We start with a 70-residue minibinder that lays two helices against its target, a bacterial phage-related protein.

Here is the target: MFIVIIYEDKSGKSPVTEYIDDLDLKALTSKDSRIRLKKIYQYFELLKMYGSRAGLPASKHIEDDIWELRPTNDRFFYAYWKEDTFVILHHYIKKTQKAPRQEIEQAKRNLKDFLERSR

And here is the starting design: MTALEIVESILEFKKKNAAEVLQALHEIVEEASKNDGLSEEEIDDKAVGLFVDIQLALEELRDELKAQQQ

In silico complex, binder last:
């Protein structure tokens, strides 16, 4: 079983967590938001249970150290850190089949920042 | 077996056999969509979506059955 944590920037802010919290509030009055949130958590559970092993859905490699979870139209970039721990780096909403270069580069910046501050 | 025991048994089977279940779902989606021109990645994404949808439905049913048990 793996640990999944969420990246926080230098200010202690986490855009991923803010998105999830916003969905949680919207889930009080929106069935679509509630289903969307439950699916996101199930994809995190897949990563916790099986990791990024070959032949499992959580193994969507993008480039370099960057991997992606694909709950419906949500996209979460993540990377393996150490000691059976994955870090969720960045979220975006899918608009095309390929991950936009700008989103990949943001995930890489977030990973660099995470590793520098986590030794 | 009670309904709750059956649901928990299915959840446990799916957990222990996740790779096999996902492969089966991939094959089902591939066959069901053979005339749709889907890429391997699209078929795989749909199979994962089904795996998650089945999980959520069974968990909801399990929770409902547990609530009936006092």
């Amino acid at each position: 079983m793996f640990i999944v944590i969420i990246y926080e920037d230098k200010s202690g802010k986490s855009p991923v967590t803010e998105y999830i919290d916003d969905l949680d509030l919207k889930a009080l009055t929106s069935k679509d938001s509630r289903i969307r949130l439950k699916k996101i958590y199930q994809y995190f559970e897949l990563l916790k249970m099986y990791g990024s092993r070959a032949g499992l859905p959580a193994s969507k490699h993008i480039e370099d150290d960057i991997w992606e979870l694909r709950p419906t139209n949500d996209r979460f970039f993540y990377a393996y850190w150490k000691e059976d721990t994955f870090v969720i780096l960045h979220h975006y909403i899918k608009k095309t089949q390929k991950a936009p270069r700008q989103e990949i580069e943001q995930a890489k910046r977030n990973l660099k920042d995470f590793l520098e501050r986590s030794r | 077996m009670t309904a709750l025991e059956i649901v928990e048994s299915i959840l446990e089977f799916k957990k222990k056999n996740a790779a096999e279940v996902l492969q089966a779902l991939h094959e089902i989606v591939e066959e069901a969509s053979k005339n749709d021109g889907l890429s391997e990645e699209e078929i795989d994404d749909k199979a994962v979506g089904l795996f998650v949808d089945i999980q959520l439905a069974l968990e909801e049913l399990r929770d409902e059955l547990k609530a009936q048990q006092q």

Every structure and every shift in binding we discuss is a computational prediction, not an observation.

The binder's second helix makes most of the contacts. Its Glu41, Asp44 and Asp45 face the target's positively charged Lys60 and Arg70. Further along, its Val48, Phe51, Val52 and Leu56 rest on a target helix. The binder's first helix reaches the target's Met49, Tyr50 and Pro57.

Our first mutant is D45S. The binder's Asp45 forms salt bridges with the target's Lys60 and Arg70. Modeling suggests that with this change the binder loses affinity. Serine finds no lasting partner, and the binder's Glu41 also loses its bridge to Arg70, so this basic patch probably needs the negative charge. The starting design remains the current lead.

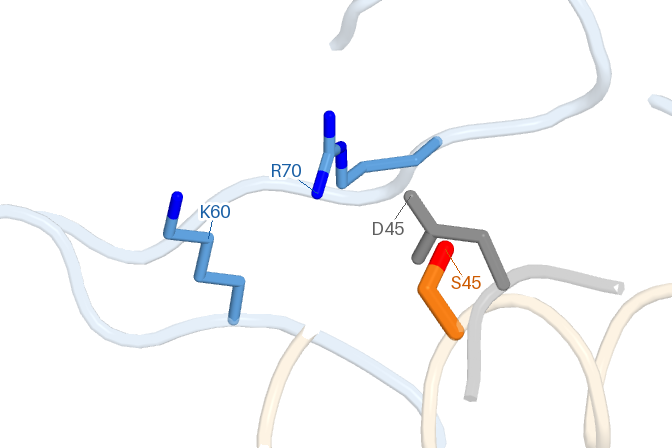
D45S beside target Lys60 and Arg70, with the old side chain in gray, the new one in orange and target residues in blue. Dashes in these pictures mark polar contacts in a single prediction; the text follows the consensus of the predictions, so the two can differ.

Next is K15V/V52Y. The binder's Lys15 touches target Met49 and Tyr50, while its Val52 nestles among target Lys39, Gln42 and Tyr43. This mutant shows greatly reduced predicted binding, and it cannot be placed reliably on the target. Tyrosine may be too large for the valine's site, though either change could be responsible.

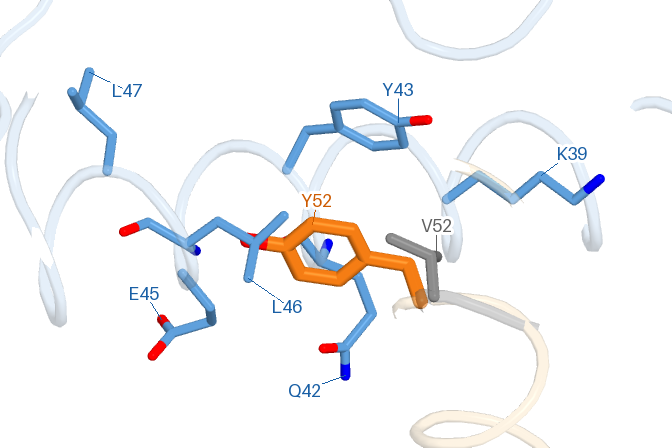
V52Y, laid onto the earlier pose, near target Lys39, Gln42, Tyr43 and Leu46.

A18Y/V52N alters the same valine along with the binder's Ala18, which lies against target Tyr50. For binding, the pair is predicted to be very harmful, and no dependable arrangement emerges. Added bulk at position 18 or a polar amide at a packing position could each explain that.

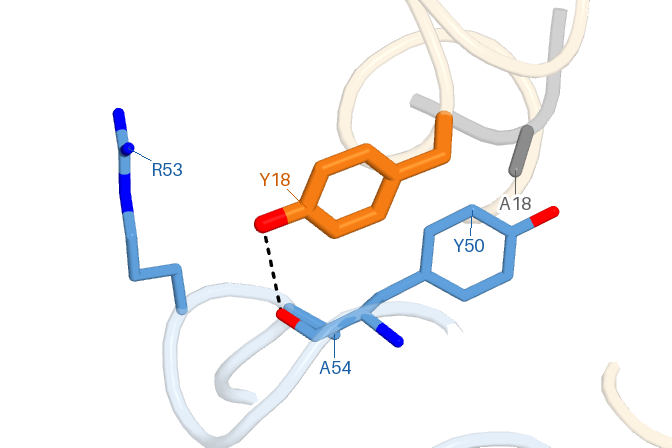
A18Y with target Tyr50, Arg53 and Ala54.

With D45R, we return to the aspartate that bridges target Lys60 and Arg70. The modeled interface is likely far worse than that of the current lead, and the binder's position becomes uncertain. Serine only removed the charge, whereas arginine reverses it, presumably turning attraction into repulsion.

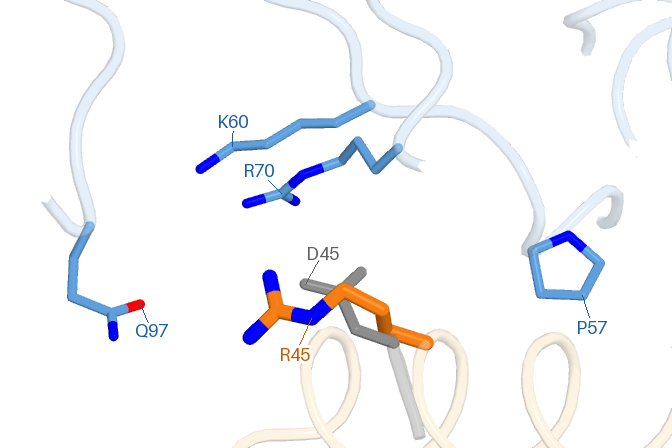
D45R with target Pro57, Lys60, Arg70 and Gln97.

Now take E41R/D53N. The binder's Glu41 pairs with target Arg70, and its Asp53 with target Lys39. As a result of these changes, computed affinity drops sharply, with no trustworthy pose to inspect. Taking two acids away from a basic surface while adding a positive charge is a plausible cause.

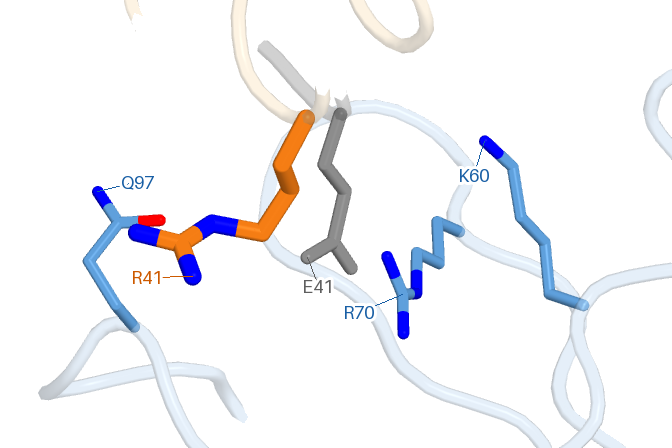
E41R, laid onto the earlier pose, near target Lys60, Arg70 and Gln97.

In L22Y/G49M, the binder residues replaced are Leu22, which leans on target Pro57, and Gly49, which just grazes target Tyr43. The prediction is that this severely impairs binding. The model settles on no clear placement. Both residues grow, so crowding at either site may keep the helices from seating.

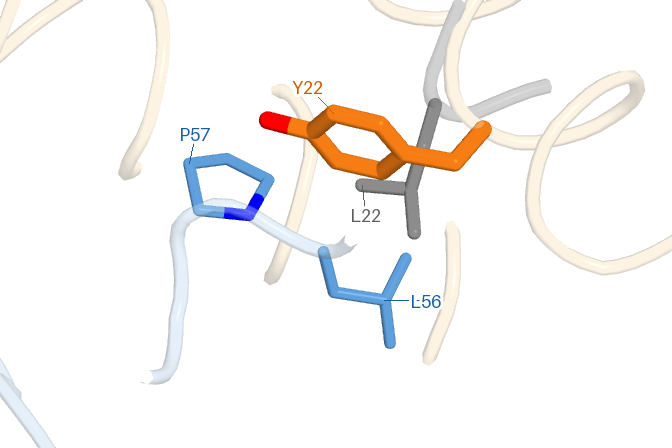
L22Y with target Leu56 and Pro57.

Still working from the starting design, we come to F51Y/L56V. The binder's Phe51 sits on target Leu46, and its Leu56 on target Lys38, Lys39 and Gln42. Modeling suggests that the binder gains affinity, and this mutant becomes the current lead.

Tyr51 keeps the contact with Leu46, while Val56 trades target Gln42 for Ile35. The binder also shifts, bringing its Ala19 onto target Tyr50 and its Gln55 onto target Gln42, while its Lys15 and Asp44 give up contacts. The smaller valine may permit a better seating, but we cannot separate its effect from the tyrosine's.

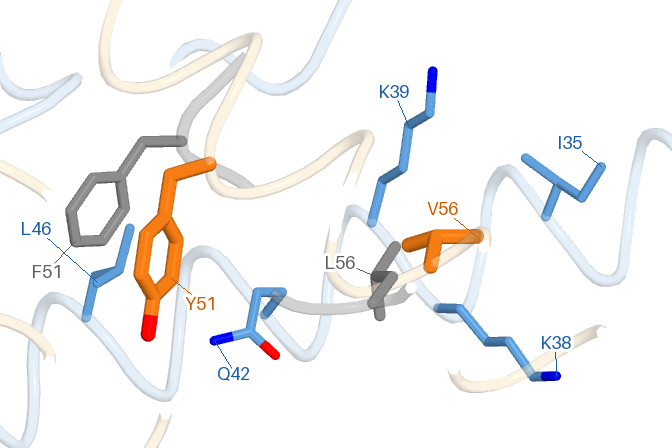
F51Y and L56V with target Ile35, Lys38, Lys39, Gln42 and Leu46.

On that background we have V56T/E60R. The binder's Val56 touches target Ile35, Lys38 and Lys39. Its Glu60 lies against target Arg34 and Ile35 and forms salt bridges with Arg34 and Lys38. The mutant shows much weaker predicted binding. The binder moves, and neither new residue holds a steady contact. Arginine is probably repelled here, and threonine may suit the nonpolar packing less well.

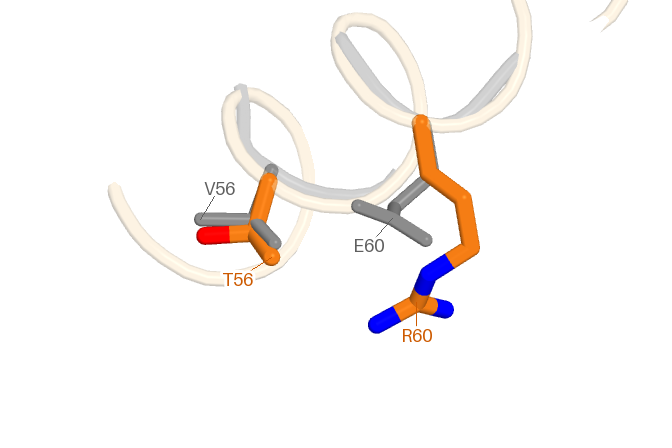
V56T and E60R, with the previous binder laid onto the new pose.

E41D shortens the binder's acid that pairs with target Arg70. For binding, the change is predicted to be inconsequential, so the current lead keeps its glutamate. Aspartate preserves the salt bridge and also rests against target Lys60, suggesting that charge matters more here than length.

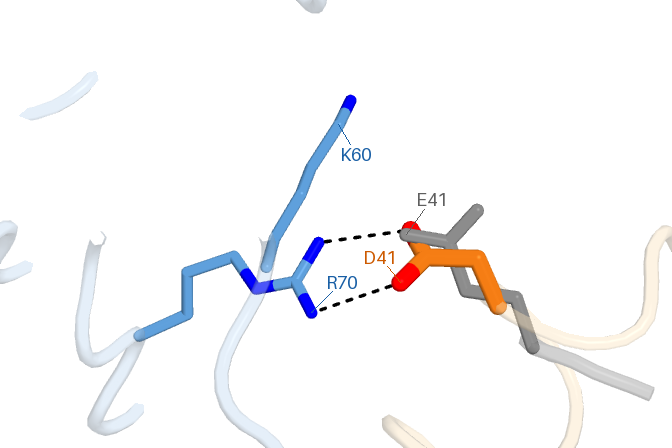
E41D with target Lys60 and Arg70.

E60Q puts a neutral amide in place of the acid that bridges target Arg34 and Lys38. The computed interface is likely worse than the current lead's. Glutamine makes no stable contact, and the binder's Val56 comes away from target Ile35 and Lys39. Since glutamine is about the size of glutamate, we can infer that the charge helps hold this end of the helix down.

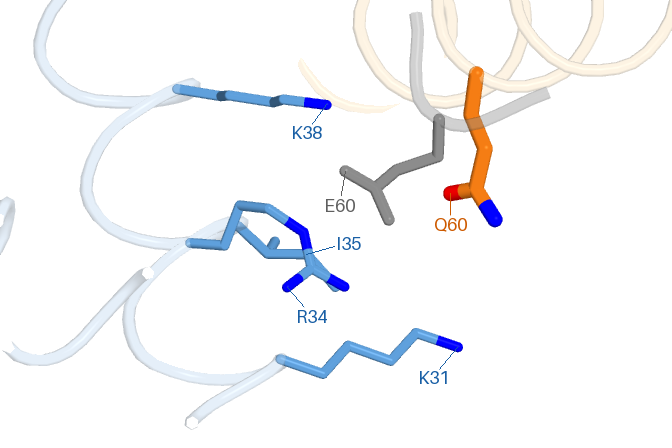
E60Q with target Lys31, Arg34, Ile35 and Lys38.

Consider V56T/E59D. The binder's Val56 sits among target Ile35, Lys38 and Lys39, while its Glu59 only brushes target Lys38 and Gln42. With these changes, predicted affinity falls steeply. Threonine keeps only Ile35, and aspartate stays as marginal as the glutamate was. Swapping a methyl for a hydroxyl may spoil packing against the lysines' carbon chains, although the shorter acid could share the blame.

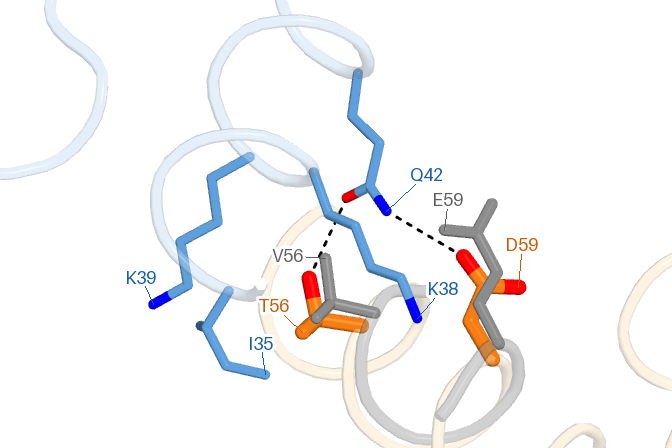
V56T and E59D with target Ile35, Lys38, Lys39 and Gln42.

E41D/E60Q combines two changes we have seen, at the acids facing target Arg70 on one side and Arg34 and Lys38 on the other. According to the model, it probably impairs binding. The binder's Asp41 now bridges both target Lys60 and Arg70, but its Gln60 again has no steady partner, and its Val56 loosens. Extra contacts at one end apparently do not repay the loss at the other.

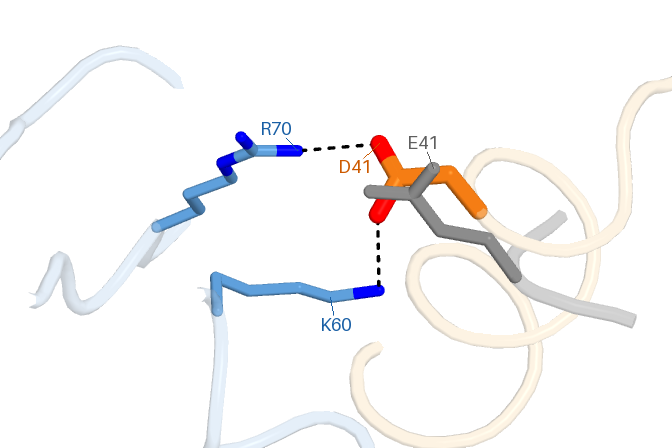
The E41D change of this pair, with target Lys60 and Arg70.

Q55N trims one methylene from the binder's Gln55, which rests on target Gln42. Modeling suggests a large gain in affinity, and we carry this forward as the current lead. Asparagine keeps the packing and adds a hydrogen bond to Gln42, while the binder's Glu59 settles against target Lys38. The shorter amide may fit better in this setting, though these modest differences hardly explain so large a gain.

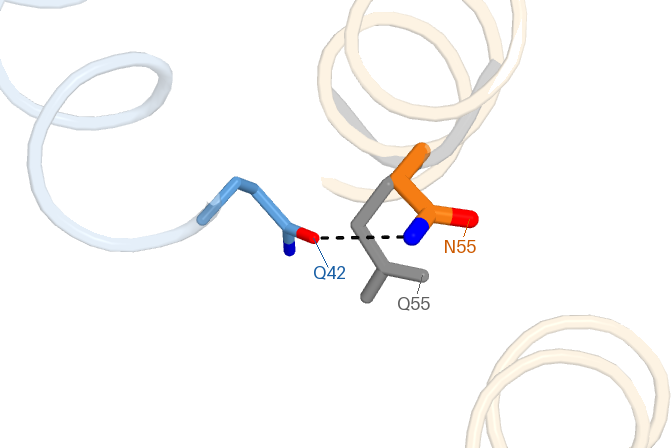
Q55N with target Gln42.

Then comes E60M/D63R. The binder's Glu60 pairs with target Arg34 and Lys38, and its Asp63 also pairs with Lys38. This mutant shows drastically reduced binding in the prediction, without a credible bound arrangement. The likely reason is electrostatic, since two acids vanish and an arginine arrives beside a positive cluster.

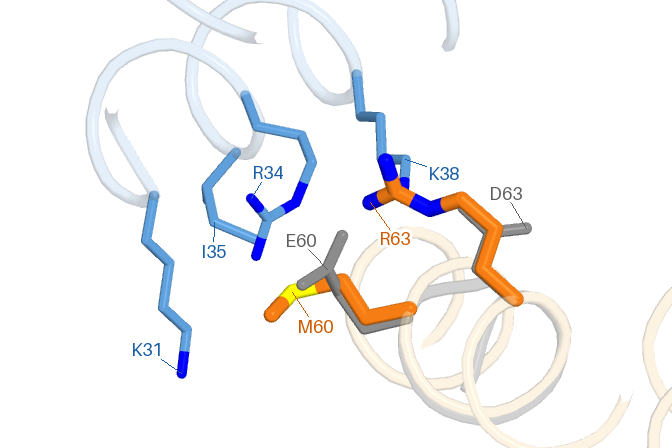
E60M and D63R, laid onto the earlier pose, near target Lys31, Arg34, Ile35 and Lys38.

On the first helix, A19L enlarges the binder's Ala19, which touches target Tyr50 and makes a backbone hydrogen bond to it. The change is expected to matter little for binding, and it is not kept. Leucine reaches both Tyr50 and target Pro57, but the hydrogen bond is gone, so gains and losses may cancel.

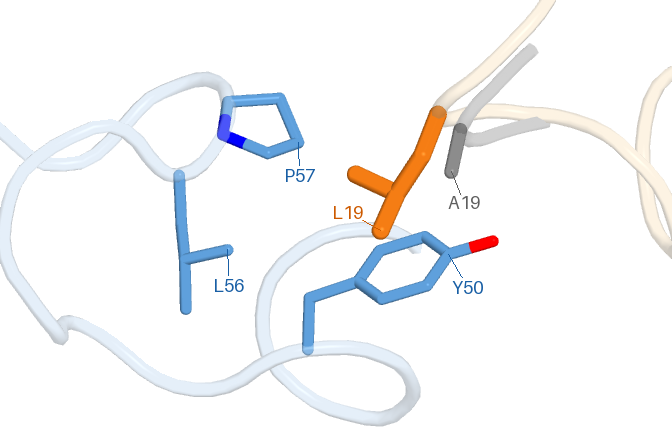
A19L with target Tyr50, Leu56 and Pro57.

A19S/E60K changes that same alanine by target Tyr50, together with the glutamate facing target Arg34 and Lys38. The predicted interface is likely much worse than the current lead's, and its geometry is too uncertain to read. Repulsion of the lysine would fit every other replacement of the binder's Glu60, though the serine is not tested alone.

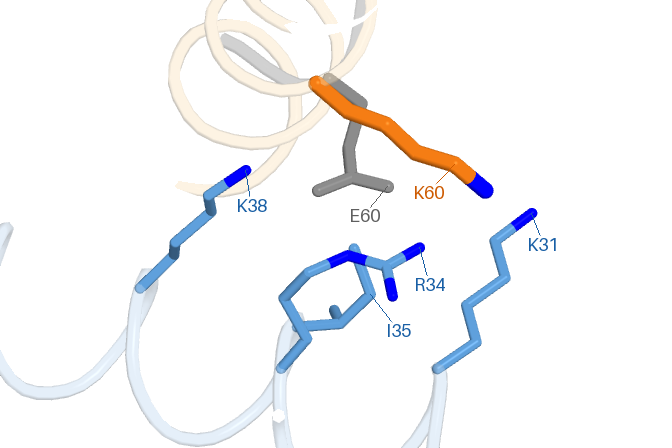
E60K, laid onto the earlier pose, near target Lys31, Arg34, Ile35 and Lys38.

Now look at K14Q/L22I. The binder's Lys14 has no regular contact with the target, and its Leu22 by now only skims target Leu46 and Leu56. As a result of the pair, computed affinity increases, and both changes enter the current lead. Gln14 stays unengaged, while Ile22 fits against target Leu46, Leu56 and Pro57. Isoleucine branches closer to the backbone and may fill this hydrophobic patch better, but we cannot exclude a benefit from removing the lysine's charge.

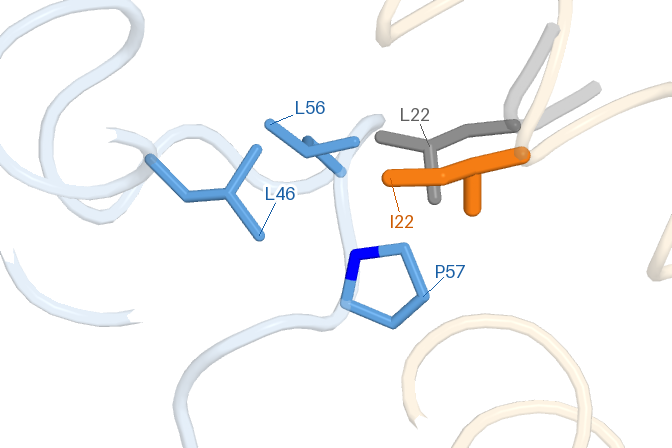
L22I with target Leu46, Leu56 and Pro57.

V52N, this time on its own, replaces the valine lodged among target Lys39, Gln42 and Tyr43. The model indicates that it probably impairs binding badly. Asparagine still touches Gln42 and Tyr43 but loses Lys39. Burying an amide without a hydrogen-bond partner is costly, which may be why the compact, nonpolar valine does better.

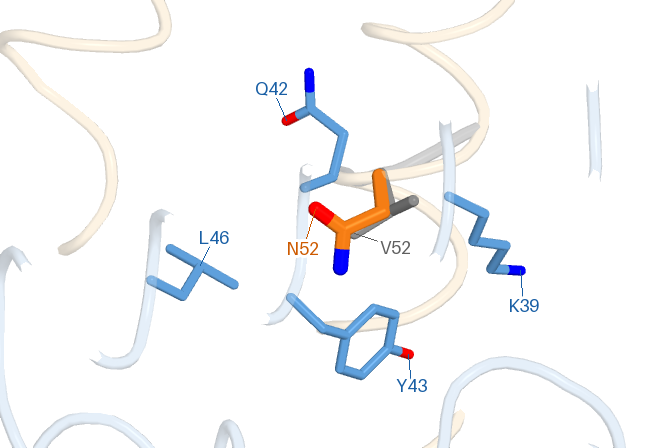
V52N with target Lys39, Gln42, Tyr43 and Leu46.

N55Q restores glutamine where the binder's Asn55 touches and hydrogen-bonds to target Gln42. Modeling suggests that the binder retains its affinity, and the current lead stays as it is. Glutamine keeps the packing and loses the hydrogen bond. The contacts do not explain why reversing a large gain costs so little. Perhaps asparagine's advantage depends on the surrounding sequence.

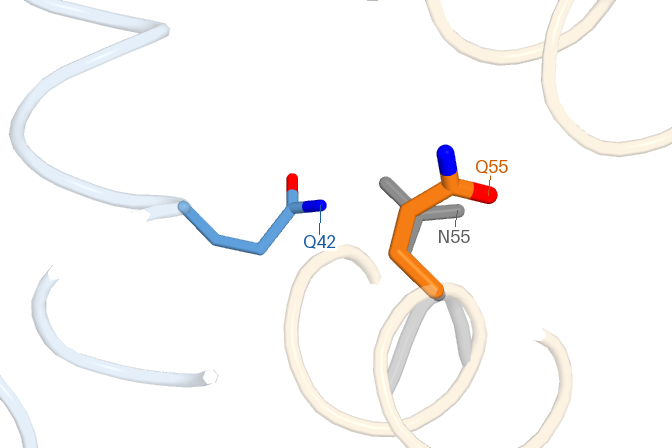
N55Q with target Gln42.

So the best design overall is K14Q/L22I/F51Y/Q55N/L56V. It is predicted to bind far better than the start, with a confidently modeled interface.

Here is its sequence: MTALEIVESILEFQKKNAAEVIQALHEIVEEASKNDGLSEEEIDDKAVGLYVDINVALEELRDELKAQQQ

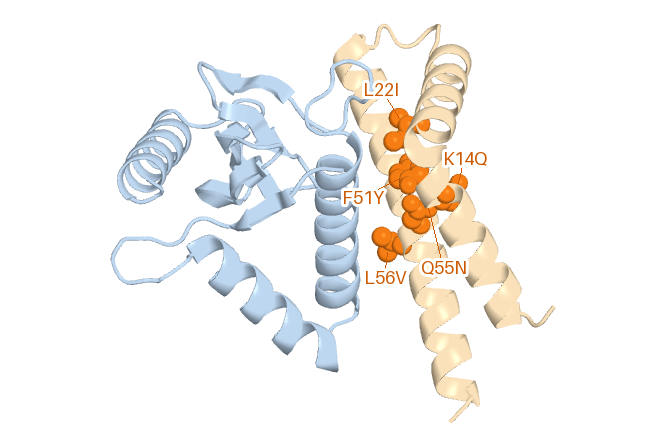
The whole final complex, with the target in pale blue, the binder in pale orange and the side chains that differ from the start as orange spheres.

What does this target want from a binder? The predictions favor a helix with acids at both ends of a nonpolar stretch. At one end, binder positions 41 and 45 meet the target's Lys60 and Arg70 patch, and either acid serves at 41. At the other, the binder's Glu60 meets target Arg34 and Lys38, where even a neutral amide falls short. The binder's Asp53 and Asp63 add salt bridges, though neither is tested alone.

In between, the predictions favor compact hydrophobic side chains, with valines at binder positions 52 and 56, alongside the packing of Val48 and an aromatic ring at 51. An amide at binder position 55 suits target Gln42, with asparagine at least as good as glutamine. On the first helix, the best design has isoleucine at 22 against target Leu46, Leu56 and Pro57, and alanines at 18 and 19 against target Tyr50, although 19 tolerates leucine.

The predictions argue most clearly against neutralizing or reversing the binder's acids at 45 and 60, and against a polar residue at 52. With evidence only from paired changes, they also discourage a positive charge at 41 or 63, threonine at 56, and bulky side chains at 18, 22, 49 or 52.